# A nanobody against a Burkholderiales carrier domain

An isoleucine stands out near the start of one of the target's helices, just after an aspartate and a serine. It marks one edge of a largely hydrophobic site that continues along the helix and into the neighboring loops. The target is a carrier domain-containing protein from Burkholderiales, and the sequence used may be just one domain of it. The binder is a 122-residue nanobody (VHH). No binding measurements enter this account; every structure and effect is a prediction.

Target sequence: MHAQSAAHFDAFLNLVAQITPVELAADTVSRDSNLASDLMLDSISLISLMALTEEHFGVSFAEHTERIAQLATVGDALDLIESLQAAKV

Starting nanobody: QVQLQESGGGLVQAGGSLRLSCAASGNTDNIDVAGWYRQAPGKEREFVASINSDGRTEYADSVKGRFTISRDNAKNTVYLQMNSLKPEDTAVYYCAVGARIGSGAWGYELYWGQGTQVTVSS

Co-folded model of the target and the binder:
């Protein structure tokens, strides 16, 4: 668990749990986990997760399309969230 | 660029029905997922329902069996049929679409409508 985002990791997994019928064991998910294939999220779930993530963390992805376009893993998402929160504060 | 226009909101008595519409215009070719979210006063925006290009749907547990999402591809419009409405369904309802922009898991650009008020009186 990285020092910068342990609380963010837990909050993010809670959002994932809200949108998927599959129960995820928190100890099997890491920053290297792929959002689509490892978390078993389809396009519907991925869009819902993006929307809920913006709301929960108080960030907007609208002006960051190049980073979003290449984003693949839990770690990628958490790094983006943290960088956007730092820019706001 | 995608523009979304919501309509169909209003005031309705508990037990009643409303049908929300979300019409998309602009560069609609890459829209893959469309959905509805809602925000009640003092609460975070929450997921209600979504539908993808394959016609698969997902619903929040709180609306399953009462709400139905559908789409008309010829009109680029997504609908939310809301039946058996309850006072706790009162919220501003937002349409959102995800347009594909890349190969990554979150390779979507998210567009939002302005919202339409739904008020359910007891």
């Amino acid at each position: 668990m990285h020092a910068q985002s342990a609380a963010h990791f837990d909050a993010f997994l809670n959002l994932v749990a809200q949108i998927t019928p599959v129960e995820l064991a928190a100890d099997t998910v890491s920053r290297d986990s792929n959002l689509a294939s490892d978390l078993m999220l389809d396009s519907i779930s991925l869009i819902s997760l993006m929307a809920l993530t913006e709301e929960h963390f108080g960030v907007s992805f609208a002006e960051h399309t190049e980073r979003i376009a290449q984003l693949a893993t839990v770690g990628d998402a958490l790094d983006l969230i943290e960088s956007l929160q730092a820019a706001k504060v | 660029q995608v523009q979304l226009q919501e309509s169909g909101g209003g005031l309705v008595q508990a037990g009643g029905s409303l049908r929300l519409s979300c019409a998309a215009s602009g560069n609609t070719d890459n829209i893959d997922v469309a959905g509805w979210y809602r925000q009640a006063p003092g609460k975070e925006r929450e997921f209600v329902a979504s539908i993808n290009s394959d016609g698969r749907t997902e619903y929040a547990d709180s609306v399953k069996g009462r709400f139905t999402i559908s789409r008309d591809n010829a009109k680029n419009t997504v609908y939310l049929q809301m039946n058996s409405l309850k006072p706790e369904d009162t919220a501003v309802y937002y349409c959102a679409v995800g347009a594909r922009i890349g190969s990554g898991a979150w390779g979507y650009e998210l567009y939002w409508g302005q919202g339409t008020q739904v008020t359910v009186s007891s």

Residues are numbered sequentially along each chain, not by an antibody scheme. All mutations are in the nanobody, and each variant is built on and compared with the current lead, the best design up to that point.

In the starting model, CDR1 and CDR2 sit by the target's S43 and I44, the latter being the isoleucine above. Framework residues lie along the same helix, from target S48 to E55. CDR3 reaches toward the target's A69–A72 stretch and places its W106 among nonpolar side chains.

## The edge at target S43 and I44

Given D32E in CDR1 and A99V in CDR3, the model expects improved binding. Nanobody residue 32 only grazes target S43 with either side chain, and residue 99 has no consistent contact before or after. Elsewhere, nanobody S50 comes to rest on target I44 and E58 approaches the similarly charged target D42. Nanobody N52 loses its hydrogen bond to S43, and I101 leaves target A69. These shifts do not explain the gain, and neither mutation can be credited alone. Both are carried forward.

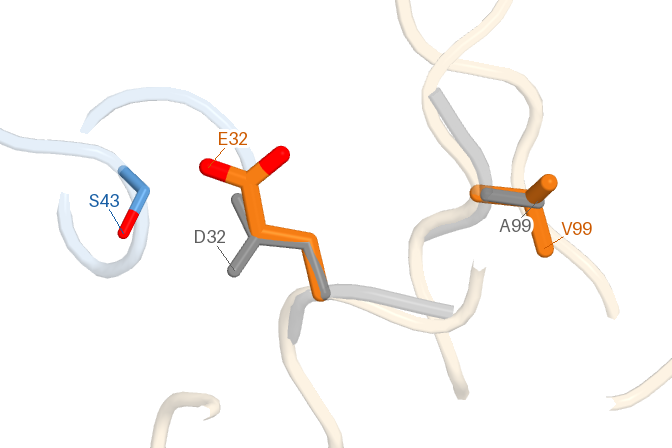
D32E and A99V near target S43, with old side chains in gray, new ones in orange and target residues in blue. The close-ups each come from a single predicted structure, whose polar contacts are dashed; the text goes by what most predictions agree on, which may be fewer bonds.

For N52H in CDR2, the predicted verdict is a loss. The asparagine lies against target I44, whereas the histidine merely brushes S43. Nanobody V33 also loses touch with S43, and W106 with target L35, although A105 picks up target L46. The larger ring probably cannot settle against the isoleucine as the compact amide does. N52 stays.

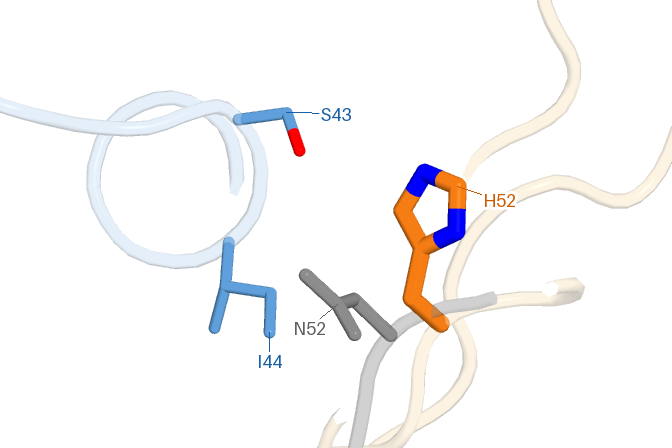
N52H with target S43 and I44.

## The CDR3 tip and target A69–A72

Predicted binding strength for the variant combining N52L and G104Q is far lower than for the current lead. In the lead, nanobody N52 touches target I44, and G104 makes a backbone-to-backbone hydrogen bond with target A69. The variant cannot be placed reliably, so its contacts are unknown. Glycine can adopt backbone angles that are costly for other residues, and the CDR3 tip may depend on that, but the leucine could also be responsible.

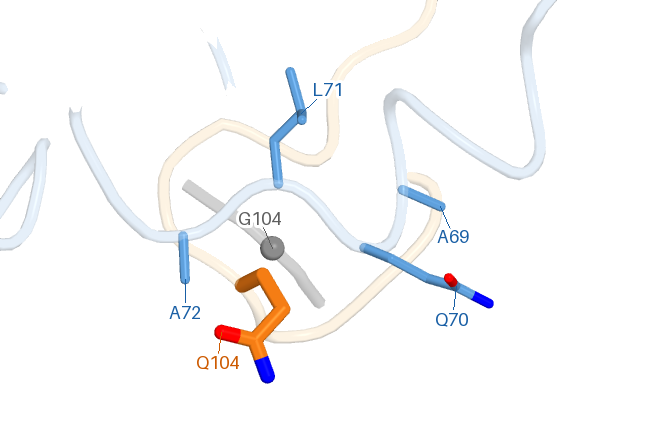
G104Q with target A69, Q70, L71 and A72.

With G102Y, the model expects diminished binding. The glycine hardly reaches target A69, while the tyrosine lies across T65, E66 and A69, and nanobody R45 gains a salt bridge to target E55. However, the backbone hydrogen bonds from nanobody G104 to target A69 and from A105 to target L71 disappear, as does the contact between V33 and target S43. The ring seems to gain surface contact by displacing the loop tip, a poor trade.

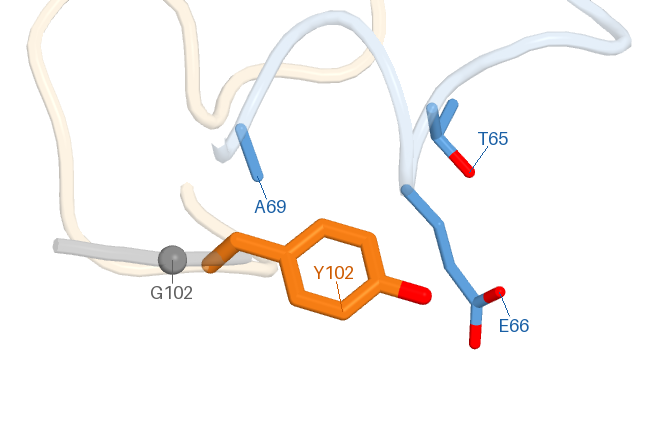
G102Y with target T65, E66 and A69.

The computed verdict on A105R is a large loss. The alanine rests on target L35 and pairs its backbone with that of L71; with arginine, no dependable pose emerges. Target leucines surround this position, so one plausible reading is that a positive charge would be partly buried with nothing to compensate it.

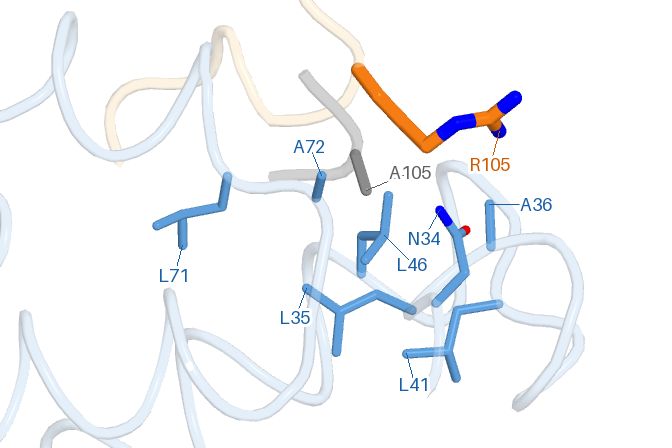
A105R with target N34, L35, A36, L41, L46, L71 and A72.

Binding for the variant with E58A and G104P is predicted to be far weaker than for the current lead. Nanobody E58 touches target I44 and sits near D42, while G104 bonds to the backbone of target A69. The model finds no convincing arrangement for the variant. Proline restricts the backbone and has no amide hydrogen to donate, so it could disrupt the tip. Whatever alanine gains by removing a charge repulsion does not rescue the pair, and the two effects cannot be separated.

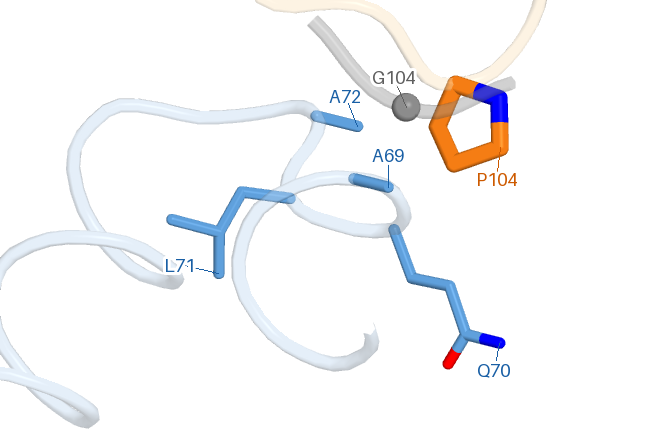
G104P with target A69, Q70, L71 and A72.

Given W106T, the model expects weaker binding. The tryptophan fills a hydrophobic pocket lined by target F12, L35, L46, L49, M50, T53, F61, L71 and A77, and hydrogen bonds to the L46 backbone. Threonine reaches only I68 and L71, touching them and bonding to their backbones. Nanobody Y108 gains target S43 as V33 loses it, and the backbone bonds of G104 and A105 both vanish. Small polar contacts apparently cannot replace a large ring in this pocket. The current lead still carries only D32E and A99V.

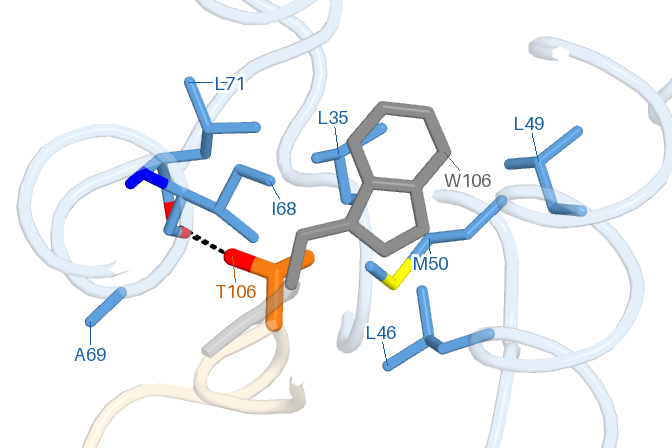
W106T with target L35, L46, L49, M50, I68, A69 and L71.

## The helix face from target D42 to L52

For V33Y in CDR1, the predicted verdict is a large gain. Valine touches target S43, I44 and I47. Tyrosine keeps both isoleucines and extends to S48, which it contacts and hydrogen bonds. The framework adjusts too: nanobody Y37 gives up S48 for target L52, R45 forms a salt bridge with target E55, and F47 makes a backbone hydrogen bond to target Q18. Nanobody E58 leaves I44.

Tyrosine likely suits this spot because its ring covers the nonpolar isoleucines while its hydroxyl can serve the serine beside them. This variant becomes the current lead.

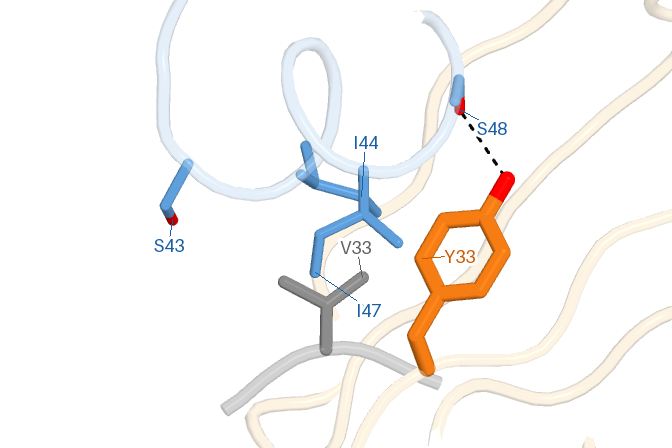
V33Y with target S43, I44, I47 and S48.

Modelled binding strength for the E58P variant is far below that of the current lead. The glutamate's only notable interaction is its proximity to target D42, which should be repulsive, yet replacing it with proline leaves no trustworthy pose. The contacts do not account for this. Proline may distort the strand leading out of CDR2, so the result says little about the charge itself.

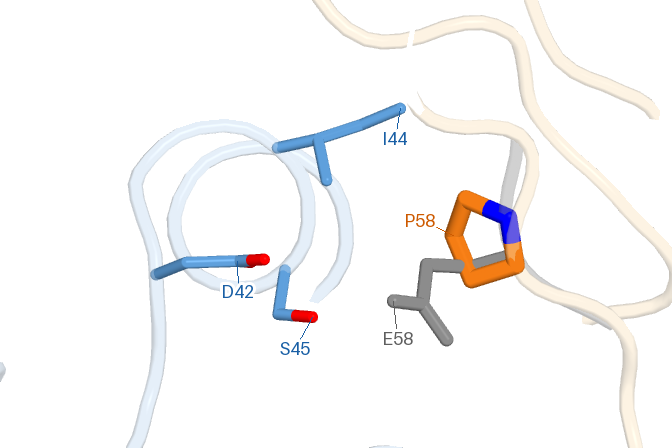
E58P laid onto the current lead's pose, with target D42, I44 and S45.

With R56Y, the model expects essentially unaltered binding. The arginine forms a salt bridge with target D42 and leans on I44; the tyrosine just skims I44. Nanobody W106 gains target L35 but stops packing against L46, A105 also loses L46, and F47 loses target L52. The salt bridge appears dispensable, perhaps because ion pairs exposed to water often contribute little. The lead keeps R56.

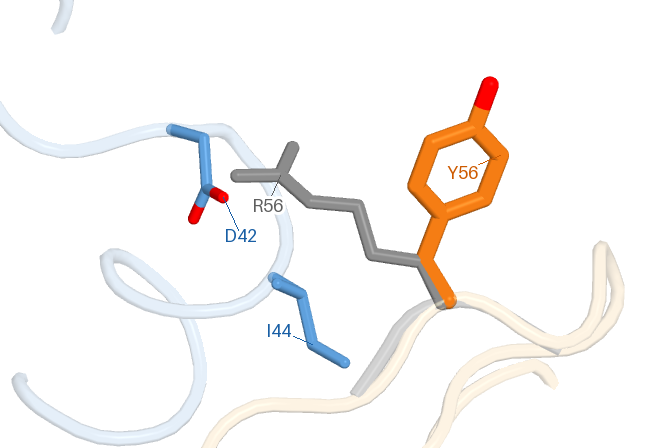
R56Y with target D42 and I44.

The computed verdict on Y33F together with Y108W is a large loss. In the lead, both tyrosines touch target I47, and Y33 also covers I44 and bonds to S48. The variant has no reliable placement. Phenylalanine lacks the hydroxyl for that bond, and tryptophan may crowd the space around I47. Either could matter, so this does not establish that the hydroxyl is essential.

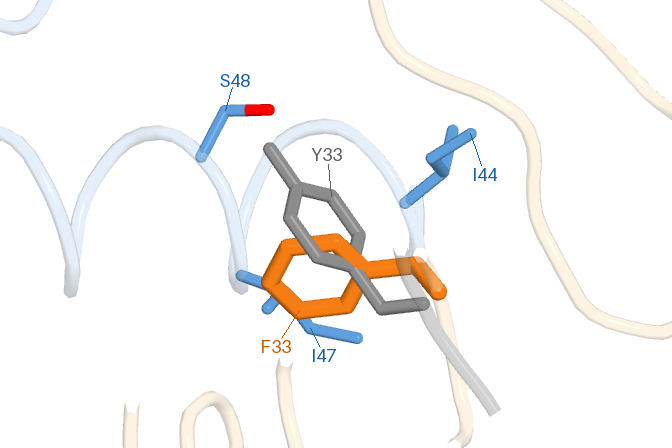
Y33F laid onto the current lead's pose, with target I44, I47 and S48.

## The pocket rim and the CDR2 contact with target I44

Predicted binding strength for the A105Y variant is higher than for the current lead. At this stage the alanine touches target L46. Tyrosine retains that contact, spreads over L35, A36 and A72, and hydrogen bonds to N34, while nanobody W106 stops packing against L46. The position clearly has room for a large residue. Compared with arginine, tried on an earlier lead, a neutral ring with a polar tip seems a better match for a nonpolar rim ending in an asparagine. A105Y is carried forward.

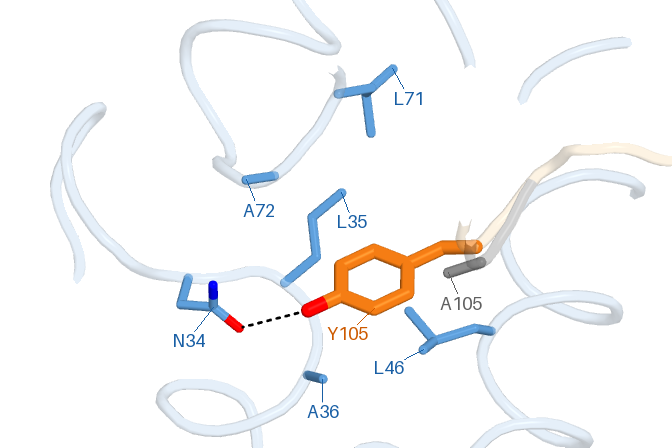
A105Y with target N34, L35, A36, L46, L71 and A72.

Given I101L, the model expects greatly diminished binding. Isoleucine touches target A62 and T65, but leucine keeps only T65, and nanobody Y105 loses target L35. The effect is larger than these contacts suggest. Since the two side chains are isomers, shape is the likely cause: branching next to the backbone may help hold CDR3 in position.

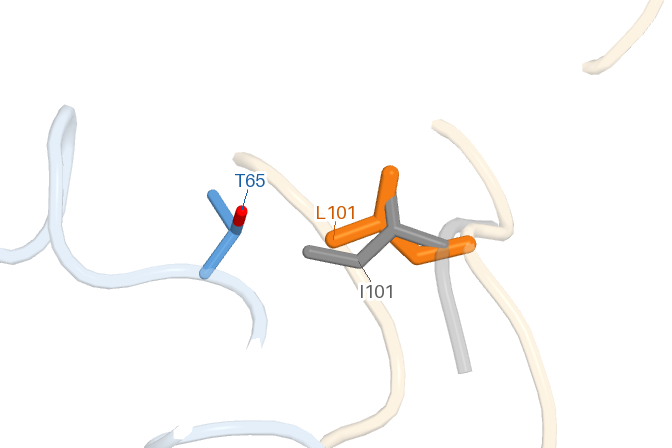
I101L with target T65, the current lead laid onto the variant's pose.

For S50T combined with E58P, the predicted verdict is a large loss. In the lead, nanobody S50 rests on target I44 and E58 lies near target D42. The model cannot settle on a complex for the variant. E58P alone had the same effect on the previous lead, so this pair reveals little about threonine.

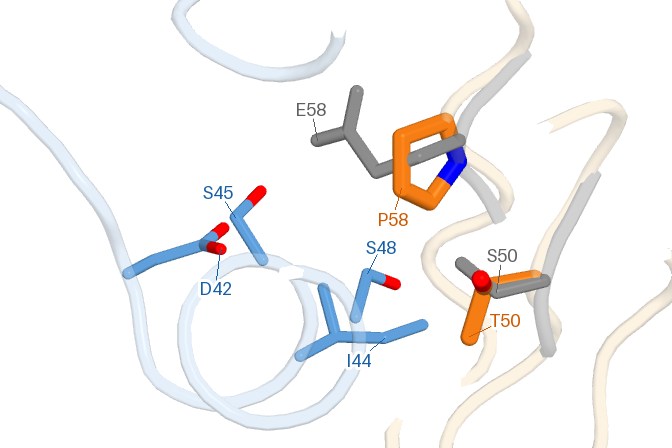
S50T and E58P laid onto the current lead's pose, with target D42, I44, S45 and S48.

Binding with S50T alone is predicted to be far weaker than for the current lead. Threonine touches target I44 just as serine does, but other contacts change. Nanobody Y33 no longer packs against target S48, F47 leaves target L52, and Y105 loses its hydrogen bond to target N34, though W106 regains L46. The extra methyl group may wedge into a tight spot and shift the nanobody on the helix.

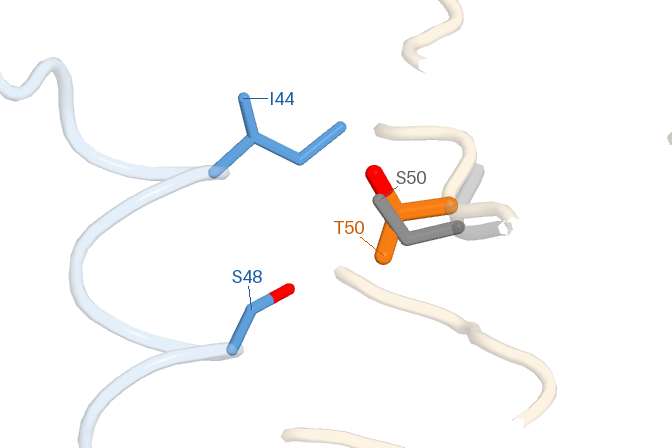
S50T with target I44 and S48.

With G107I, the model expects much weaker binding. Glycine makes only glancing contact with target I68, whereas isoleucine presses on A69, and nanobody W106 adds target L35 and L46. In exchange, I101 loses target A62, and Y105 loses both L35 and its bond to N34. As with G102Y, filling a glycine position seems to move the loop away from more useful contacts.

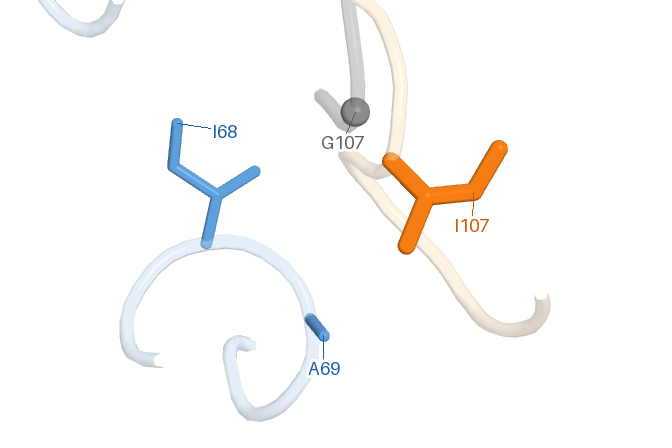
G107I with target I68 and A69.

## The interface as a whole

The best design carries D32E, V33Y, A99V and A105Y. It is predicted to bind far better than the starting nanobody, and its interface is modelled with confidence.

Final nanobody: QVQLQESGGGLVQAGGSLRLSCAASGNTDNIEYAGWYRQAPGKEREFVASINSDGRTEYADSVKGRFTISRDNAKNTVYLQMNSLKPEDTAVYYCAVGVRIGSGYWGYELYWGQGTQVTVSS

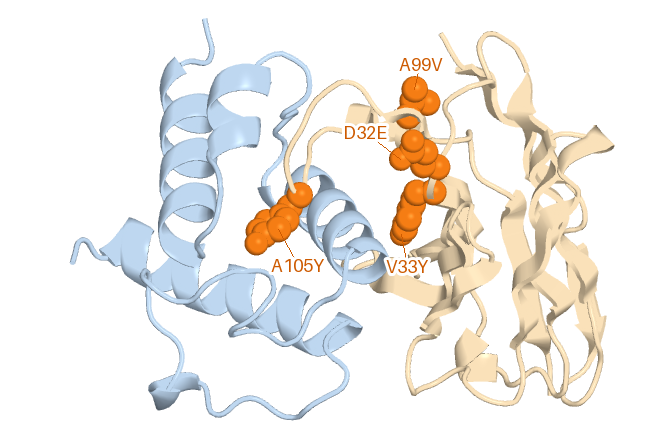
The final complex, with the target in pale blue, the nanobody in pale orange and the side chains that differ from the start as orange spheres.

The predictions favor aromatic side chains at three nanobody positions. W106 fills the pocket formed by target F12, L49, M50, F61, L71 and their neighbors. Y33 covers target I44 and I47 and bonds to S48, while Y105 covers the rim at target L35, A36, L46 and A72 and bonds to N34. Both tyrosines pair a nonpolar face with a hydrogen bond at its edge.

Around these, the model prefers close fits: a small serine at nanobody position 50 and asparagine at 52 against target I44, isoleucine at 101 against target A62 and T65, and glycines at 102 and 107. G104 is also worth keeping, though it was only changed alongside other mutations. Framework Y37, R45 and F47 extend the interface to target L52, E55 and Q18, but were not varied. The salt bridge from nanobody R56 to target D42 appears optional.

The predictions argue against shrinking W106, placing arginine at 105 or proline at 58, and adding bulk at the CDR3 glycines. Even conservative swaps such as S50T and I101L are predicted to be costly, and a new contact tends not to help when it displaces those that seat the loop.